Designing a minibinder against a SWIM-type domain-containing protein

The target is a SWIM-type domain-containing protein from Lignipirellula cremea.

Target sequence: MKQDKQAKEGWVHQVASNLEPTLRKLRFRKSGKTKFKRTLNGCECRYLISIRHPRYSTDQHQLYINPCIHVFYQELEEAHCKLVGKPFNRDFPTLGGSLGLYKEGGNSEEWPIDSRESATALIGHLEEDISMVAMPFWEALATRSKMLEAIEGGQKWAKRSDSWKYVHVILIYVERGIDNAMQFVAENPKKFREFSEETLKYKLLNLQAFKDKI

Starting binder sequence: MSVRKMKERLAYLKANGKSGNYLDDFEELEKEYRRLFKSPEATWEELSEAVKKLIEFYEVAIKN

This is the structural model for those sequences.
Amino acid sequence: MKQDKQAKEGWVHQVASNLEPTLRKLRFRKSGKTKFKRTLNGCECRYLISIRHPRYSTDQHQLYINPCIHVFYQELEEAHCKLVGKPFNRDFPTLGGSLGLYKEGGNSEEWPIDSRESATALIGHLEEDISMVAMPFWEALATRSKMLEAIEGGQKWAKRSDSWKYVHVILIYVERGIDNAMQFVAENPKKFREFSEETLKYKLLNLQAFKDKI
Amino acid sequence: MSVRKMKERLAYLKANGKSGNYLDDFEELEKEYRRLFKSPEATWEELSEAVKKLIEFYEVAIKN
């Protein structure tokens, strides 16, 4: 049990270590054993590797990894957490998730690892995904204005982050004011059913202290 | 979408008479992307532009 877990952790650390030169070329720095980050235009961009250990006898593989991409803008995420009434946790993205969500198919994607050799074999695929998927993702979202533009551009991928609708309305409030934010809410009643319009207006106005900082 | 999958899609279109020289032109853009990806001097902006050119070319090509 310990030896199997330690060996599997070594495989994932090898994946991270083999990706590090590519991520450093892109100005990312390692912030943990399987986590990398950089600041781009005031947003923290992240690449990280999540691990899933199979629990079922029907699983064909020893380990799965799930590369994830994030943008994190602290003041905006704090405002989001305040709006919905949840505790702030910087480990969650402002927008982001499994890298596979941002491909054409739009599904969470896992990569199997069964050995050191299979971990090494993944590196080329993961590097291409960094260039072809993650870089466009980070560039498209790495400012408030770009986040708002991406969400409003109608692209399905921009709405695949769990927080997207609240991030959207907060950005409208910040960029265009309370009247525009409430017009958006009124035009989209199904998206905000958990709050009355009066309650949501009050919650947005309580974010006024964050407005200039966002 | 991966570069490999884009190339497979363009090859399919070519085999069905729909995409003239688009595969060849895409492969020239891919050469520049690969060169920049391997280059230690390439900037984020240069690599990003190469990626955008691949994606935009592909999107135009599949509409024809």

All structures and binding outcomes here are computed predictions, not measurements.

1. Say we engineer Trp44Phe into the binder's third helix, where the tryptophan nestles against target Leu26, Phe28, Leu40, Met135 and Trp138. Gain, loss, or no real change in predicted binding? Result: Loss, so the starting design remains the current lead. The variant has no reliable docked position, probably because the smaller ring covers this broad hydrophobic patch less fully.

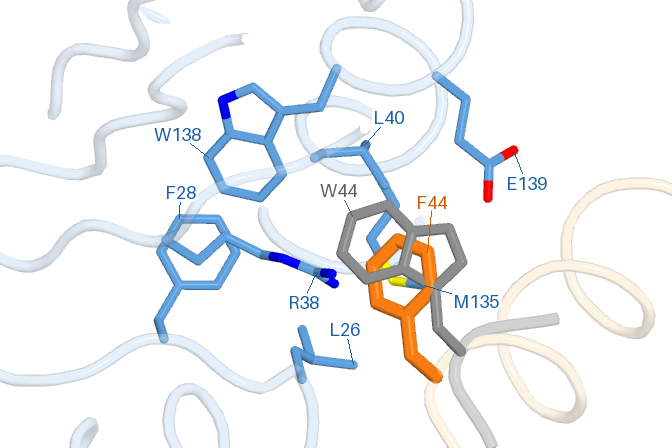
Trp44Phe, with the old side chain gray, the new one orange, and target residues including Leu26, Phe28 and Trp138 blue. Only one of the repeated predictions is pictured each time, with dashes for its possible hydrogen bonds; the text goes by what most predictions agree on, which may be fewer bonds.

2. Binder Lys52, in helix 3, forms a salt bridge with target Glu139. If Lys52Glu were the only difference, would predicted binding remain the same? Result: No, it would decrease. Docking becomes uncertain, plausibly because an attraction gives way to repulsion between two carboxylates.

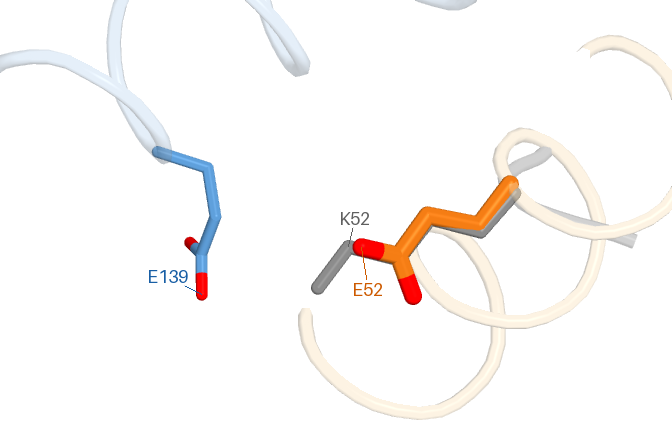
Lys52Glu beside target Glu139.

3. Binder Arg4, in helix 1, only grazes target Glu128. Is Arg4Tyr favourable or unfavourable for predicted binding? Result: Neither; it looks neutral and is not kept. Tyrosine grazes the same residue, suggesting that this position contributes little.

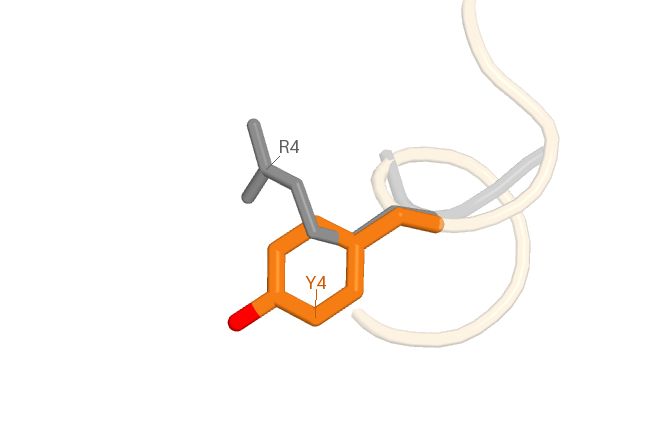
Arg4Tyr, with no target residue near enough to draw.

4. Binder Leu54, in helix 3, rests against target Met132. If we make Leu54Phe, do we lose predicted affinity? Result: Yes, it falls. No dependable binding mode emerges; the rigid ring may be too bulky for the space leucine fills.

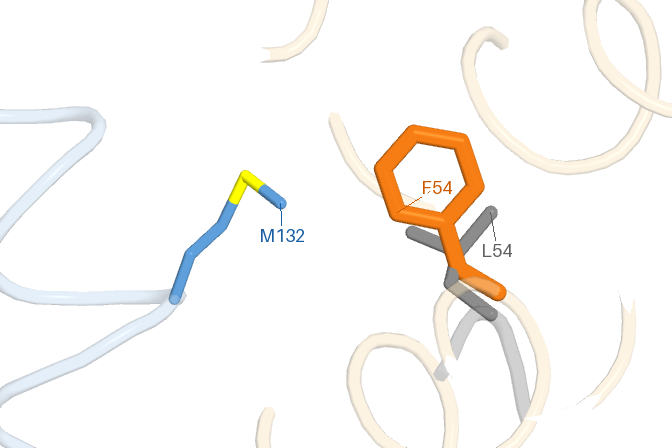
Leu54Phe beside target Met132.

5. Say we introduce Arg9His in binder helix 1, where the arginine brushes target Glu104. Gain, loss, or no real change in predicted binding? Result: Gain, and this becomes the current lead. Histidine makes no lasting contact with the target, so the contacts do not explain the improvement.

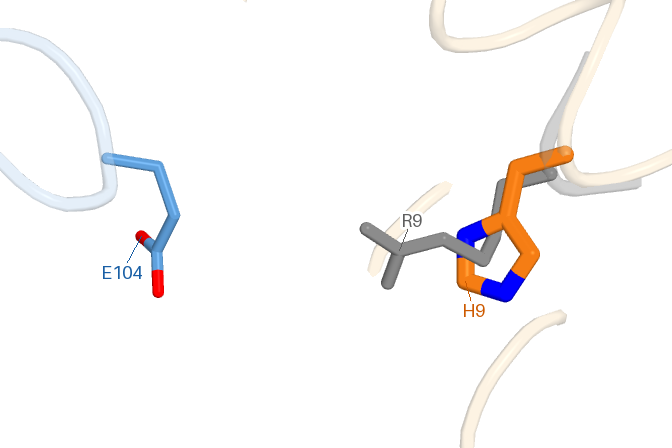
Arg9His near target Glu104.

6. The backbone of binder Leu36, in helix 2, hydrogen-bonds to target Lys25. With Leu36Glu alone, would predicted binding remain the same? Result: No, it would decrease sharply, with no convincing complex. Glutamate has the same backbone, so that bond does not explain the loss. Leucine may help hold the binder's own helices together.

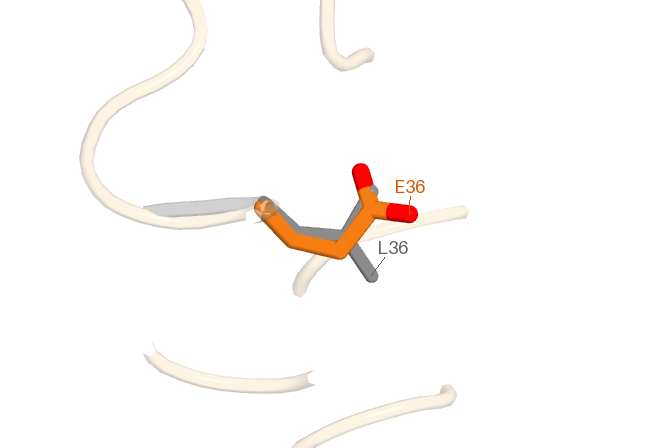
Leu36Glu, with no target residue near enough to draw.

7. Binder Lys52 pairs with target Glu139. Is Lys52Gly favourable or unfavourable for predicted binding? Result: Unfavourable. Glycine keeps no consistent target contact. Both removing and reversing the charge hurt, which suggests the salt bridge is useful, although glycine may also loosen the helix.

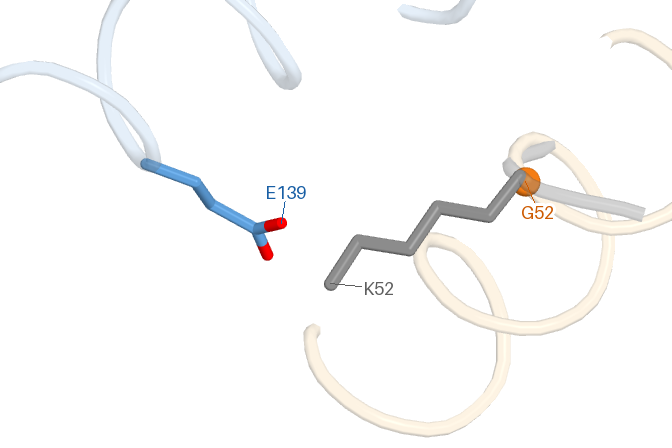
Lys52Gly beside target Glu139.

8. Binder Phe37, in helix 2, lies against target Thr22, Glu127 and Ser131, and its backbone hydrogen-bonds to target Lys25. If we make Phe37Asp, do we lose predicted affinity? Result: Yes, it falls steeply. The binder cannot be placed reliably, probably because aspartate removes nonpolar packing and brings negative charge near target Glu127.

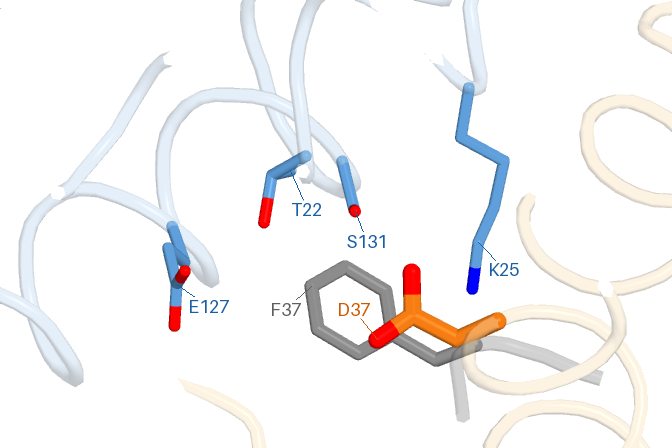
Phe37Asp among target Thr22, Lys25, Glu127 and Ser131.

9. Say we combine Arg34Ile, Phe37Tyr and Val51Phe. In binder helix 2, Arg34 salt-bridges to target Glu128 and Phe37 has the contacts just described; in helix 3, Val51 touches target Ser131 and Met132. Gain, loss, or no real change in predicted binding? Result: A large loss, with no trustworthy docking. The missing salt bridge or the added bulk could be responsible, but this step cannot separate them.

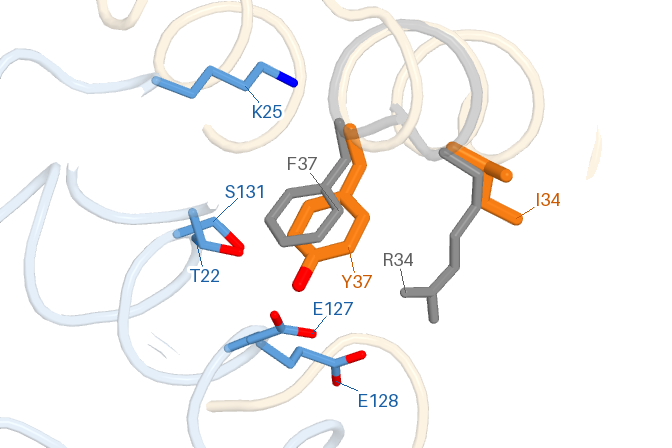
Phe37Tyr and Arg34Ile overlaid on the current lead's pose, near target Thr22, Lys25, Glu127, Glu128 and Ser131.

10. Binder Phe37 still meets target Thr22, Lys25, Glu127 and Ser131. If Phe37Leu were the only difference, would predicted binding remain the same? Result: No, it would increase, and the mutation joins the current lead. Leucine keeps the backbone bond to target Lys25 and the packing against target Glu127, while binder Leu47 gains contact with target Ser131. A smaller hydrophobic side chain may let the helices settle closer.

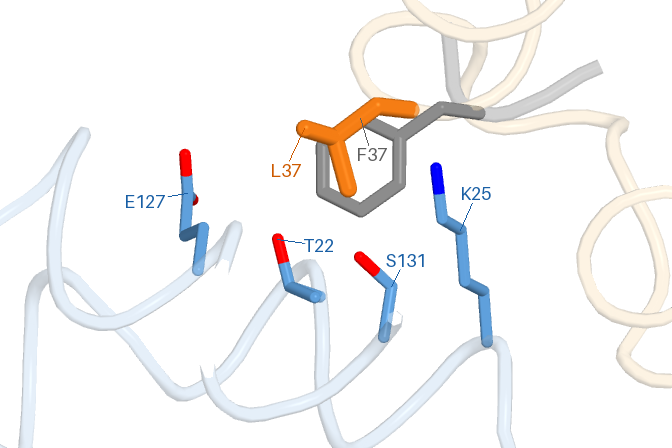
Phe37Leu among target Thr22, Lys25, Glu127 and Ser131.

11. Binder Val51 sits against target Ser131 and Met132. Is Val51Thr favourable or unfavourable for predicted binding? Result: Neither; it looks neutral, and the current lead stands. Threonine retains only the methionine contact, while binder Lys52 regains its salt bridge to target Glu139. Threonine's valine-like shape probably makes it tolerable.

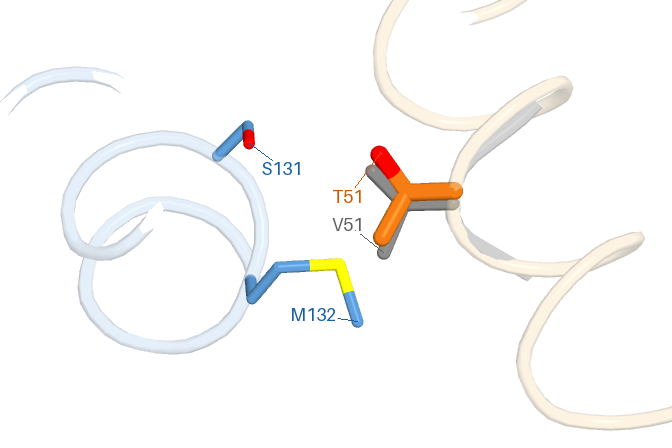
Val51Thr beside target Ser131 and Met132.

12. Binder Leu37 touches target Glu127 and bonds through its backbone to target Lys25. If we make Leu37Tyr, do we lose predicted affinity? Result: Yes, it falls greatly, and no clear binding mode remains. Since phenylalanine is accommodated here, tyrosine's extra hydroxyl may crowd the site or be buried without a partner.

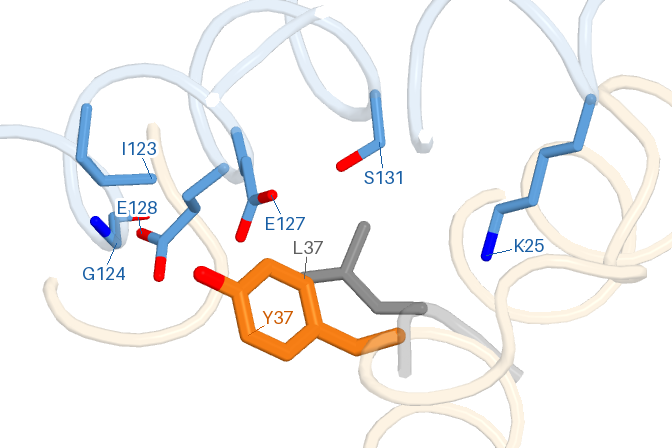
Leu37Tyr overlaid on the current lead's pose, near target residues including Lys25, Gly124, Glu127 and Ser131.

13. Say we introduce Lys38His in binder helix 2, where the lysine only skims target Lys25. Gain, loss, or no real change in predicted binding? Result: No real change, so it is not kept. Histidine skims target Lys25 and Glu127, apparently too lightly to matter.

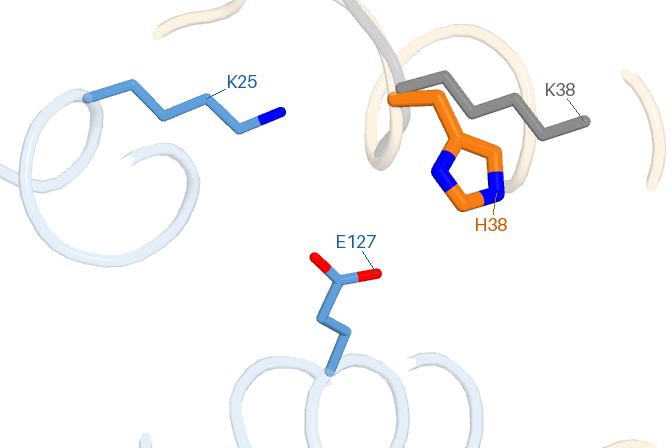
Lys38His near target Lys25 and Glu127.

14. Binder Tyr33, in helix 2, hydrogen-bonds to target Ser131 and leans on target Ser131 and Met132. In helix 3, Trp44 covers its hydrophobic patch and hydrogen-bonds to target Glu139, and binder Leu47 touches target Ser131 and Met135. With Tyr33Phe, Trp44Tyr and Leu47His together, would predicted binding remain the same? Result: No, it would decrease sharply, leaving docking unresolved. Lost hydrogen bonding and poorer hydrophobic packing are plausible causes, but no single mutation can be blamed.

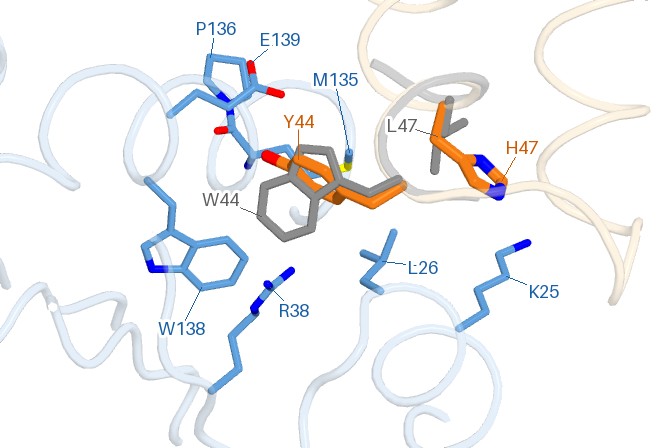
Trp44Tyr and Leu47His overlaid on the current lead's pose, near target residues including Leu26, Met135, Trp138 and Glu139.

15. Binder Tyr33 offers a hydrogen bond to target Ser131 and packing against target Ser131 and Met132. Is Tyr33Gln favourable or unfavourable for predicted binding? Result: Strongly unfavourable. No reliable complex emerges, suggesting that the ring's packing matters with the present neighbours.

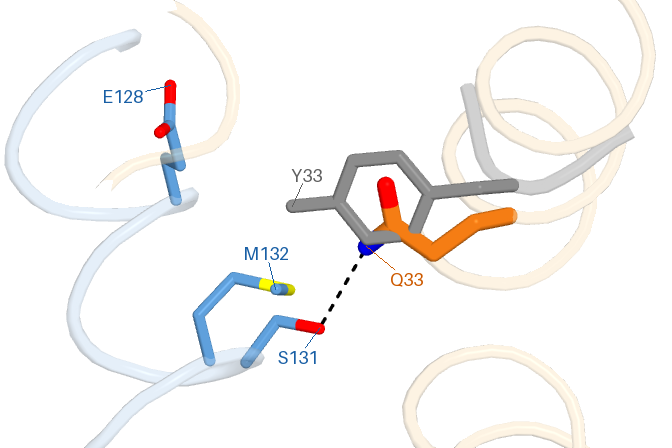
Tyr33Gln beside target Glu128, Ser131 and Met132.

16. Binder Tyr33 and Val51 both touch target Ser131 and Met132, while binder Lys38 skims target Lys25. If we make Tyr33Gln, Lys38His and Val51Thr together, do we lose predicted affinity? Result: No, we gain it, and all three enter the current lead. Binder Gln33 hydrogen-bonds to target Ser131, binder His38 to target Glu127, and binder Thr51 rests on target Met132. Binder Arg34 adds packing against target Glu128, and binder Lys52 regains its salt bridge. Singly, one mutation is very damaging and two are neutral, so their effects do not add. Perhaps together they allow a small shift that aligns the polar contacts.

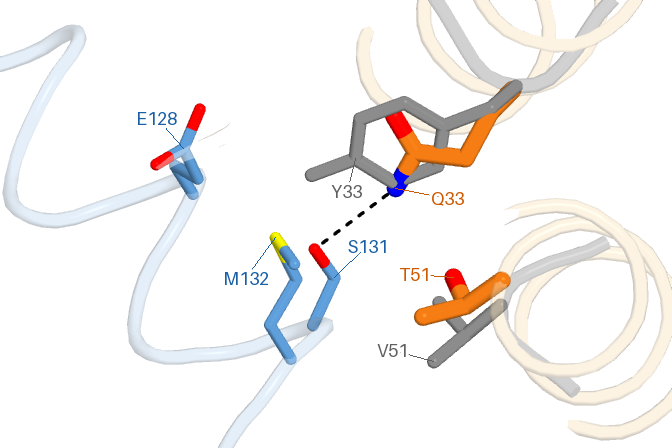
Tyr33Gln and Val51Thr beside target Glu128, Ser131 and Met132.

17. Say we engineer His38Asn into the binder, replacing the histidine that hydrogen-bonds to target Glu127. Gain, loss, or no real change in predicted binding? Result: Loss. Asparagine merely brushes target Lys25 and Glu127, and binder Arg34 loses its packing against target Glu128. The shorter side chain probably cannot reach far enough to make the bond.

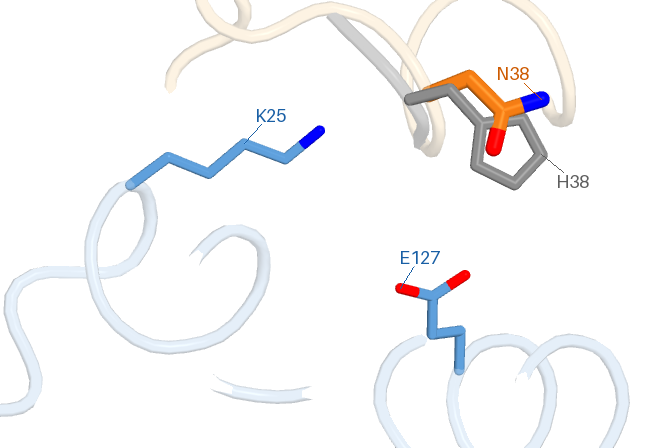
His38Asn near target Lys25 and Glu127.

18. Binder Trp44 contacts target Leu26, Phe28, Leu40, Met135, Trp138 and Glu139, hydrogen-bonding to the last. If Trp44Gln were the only difference, would predicted binding remain the same? Result: No, it would decrease greatly, with no credible docked arrangement. Glutamine can donate a hydrogen bond but lacks a broad nonpolar face. Taken with step 1, this suggests that the site needs the full indole ring.

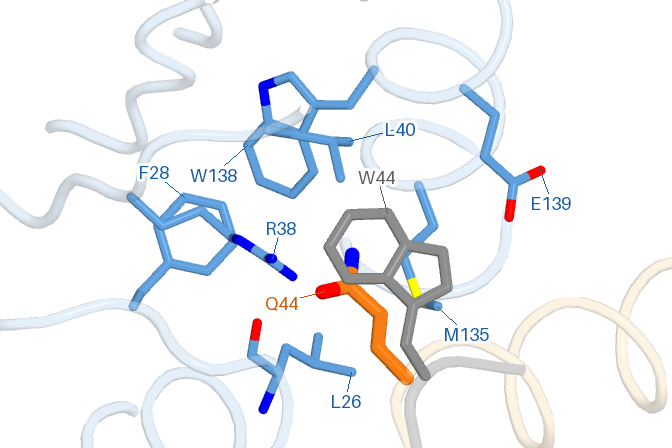
Trp44Gln overlaid on the current lead's pose, among target residues including Leu26, Phe28, Met135 and Trp138.

The best design comes from step 16. It carries Arg9His, Tyr33Gln, Phe37Leu, Lys38His and Val51Thr, and is predicted to bind far better than the starting binder.

Final binder sequence: MSVRKMKEHLAYLKANGKSGNYLDDFEELEKEQRRLLHSPEATWEELSEATKKLIEFYEVAIKN

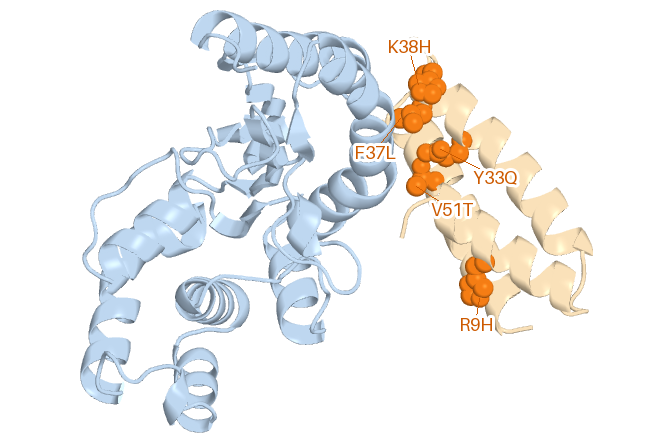
The final complex, with the target pale blue, the binder pale orange, and side chains that differ from the start as orange spheres.

The predictions favour a hydrophobic anchor with polar contacts around it. On the binder, that means tryptophan at 44 for the target's Leu26, Phe28, Leu40, Met135 and Trp138 patch, with leucine at 37 against target Glu127. The best design also retains leucines at 36, 47 and 54, and a compact side chain at 51 beside target Met132.

The target's acidic residues are met by positive charges and hydrogen-bond donors: binder Lys52 and Ser48 for target Glu139, binder His38 for target Glu127, and binder Arg34, never tested alone, for target Glu128. The backbone at binder positions 36, 37 and 39 holds target Lys25. Histidine at binder position 9 is favoured for reasons the contacts do not reveal.

The predictions disfavour shrinking the anchor, placing acids at binder positions 36, 37 or 52, and introducing tyrosine at 37 or phenylalanine at 54. Glutamine at 33 is favoured alongside binder His38 and Thr51 but not alone, so those three are best carried as a set.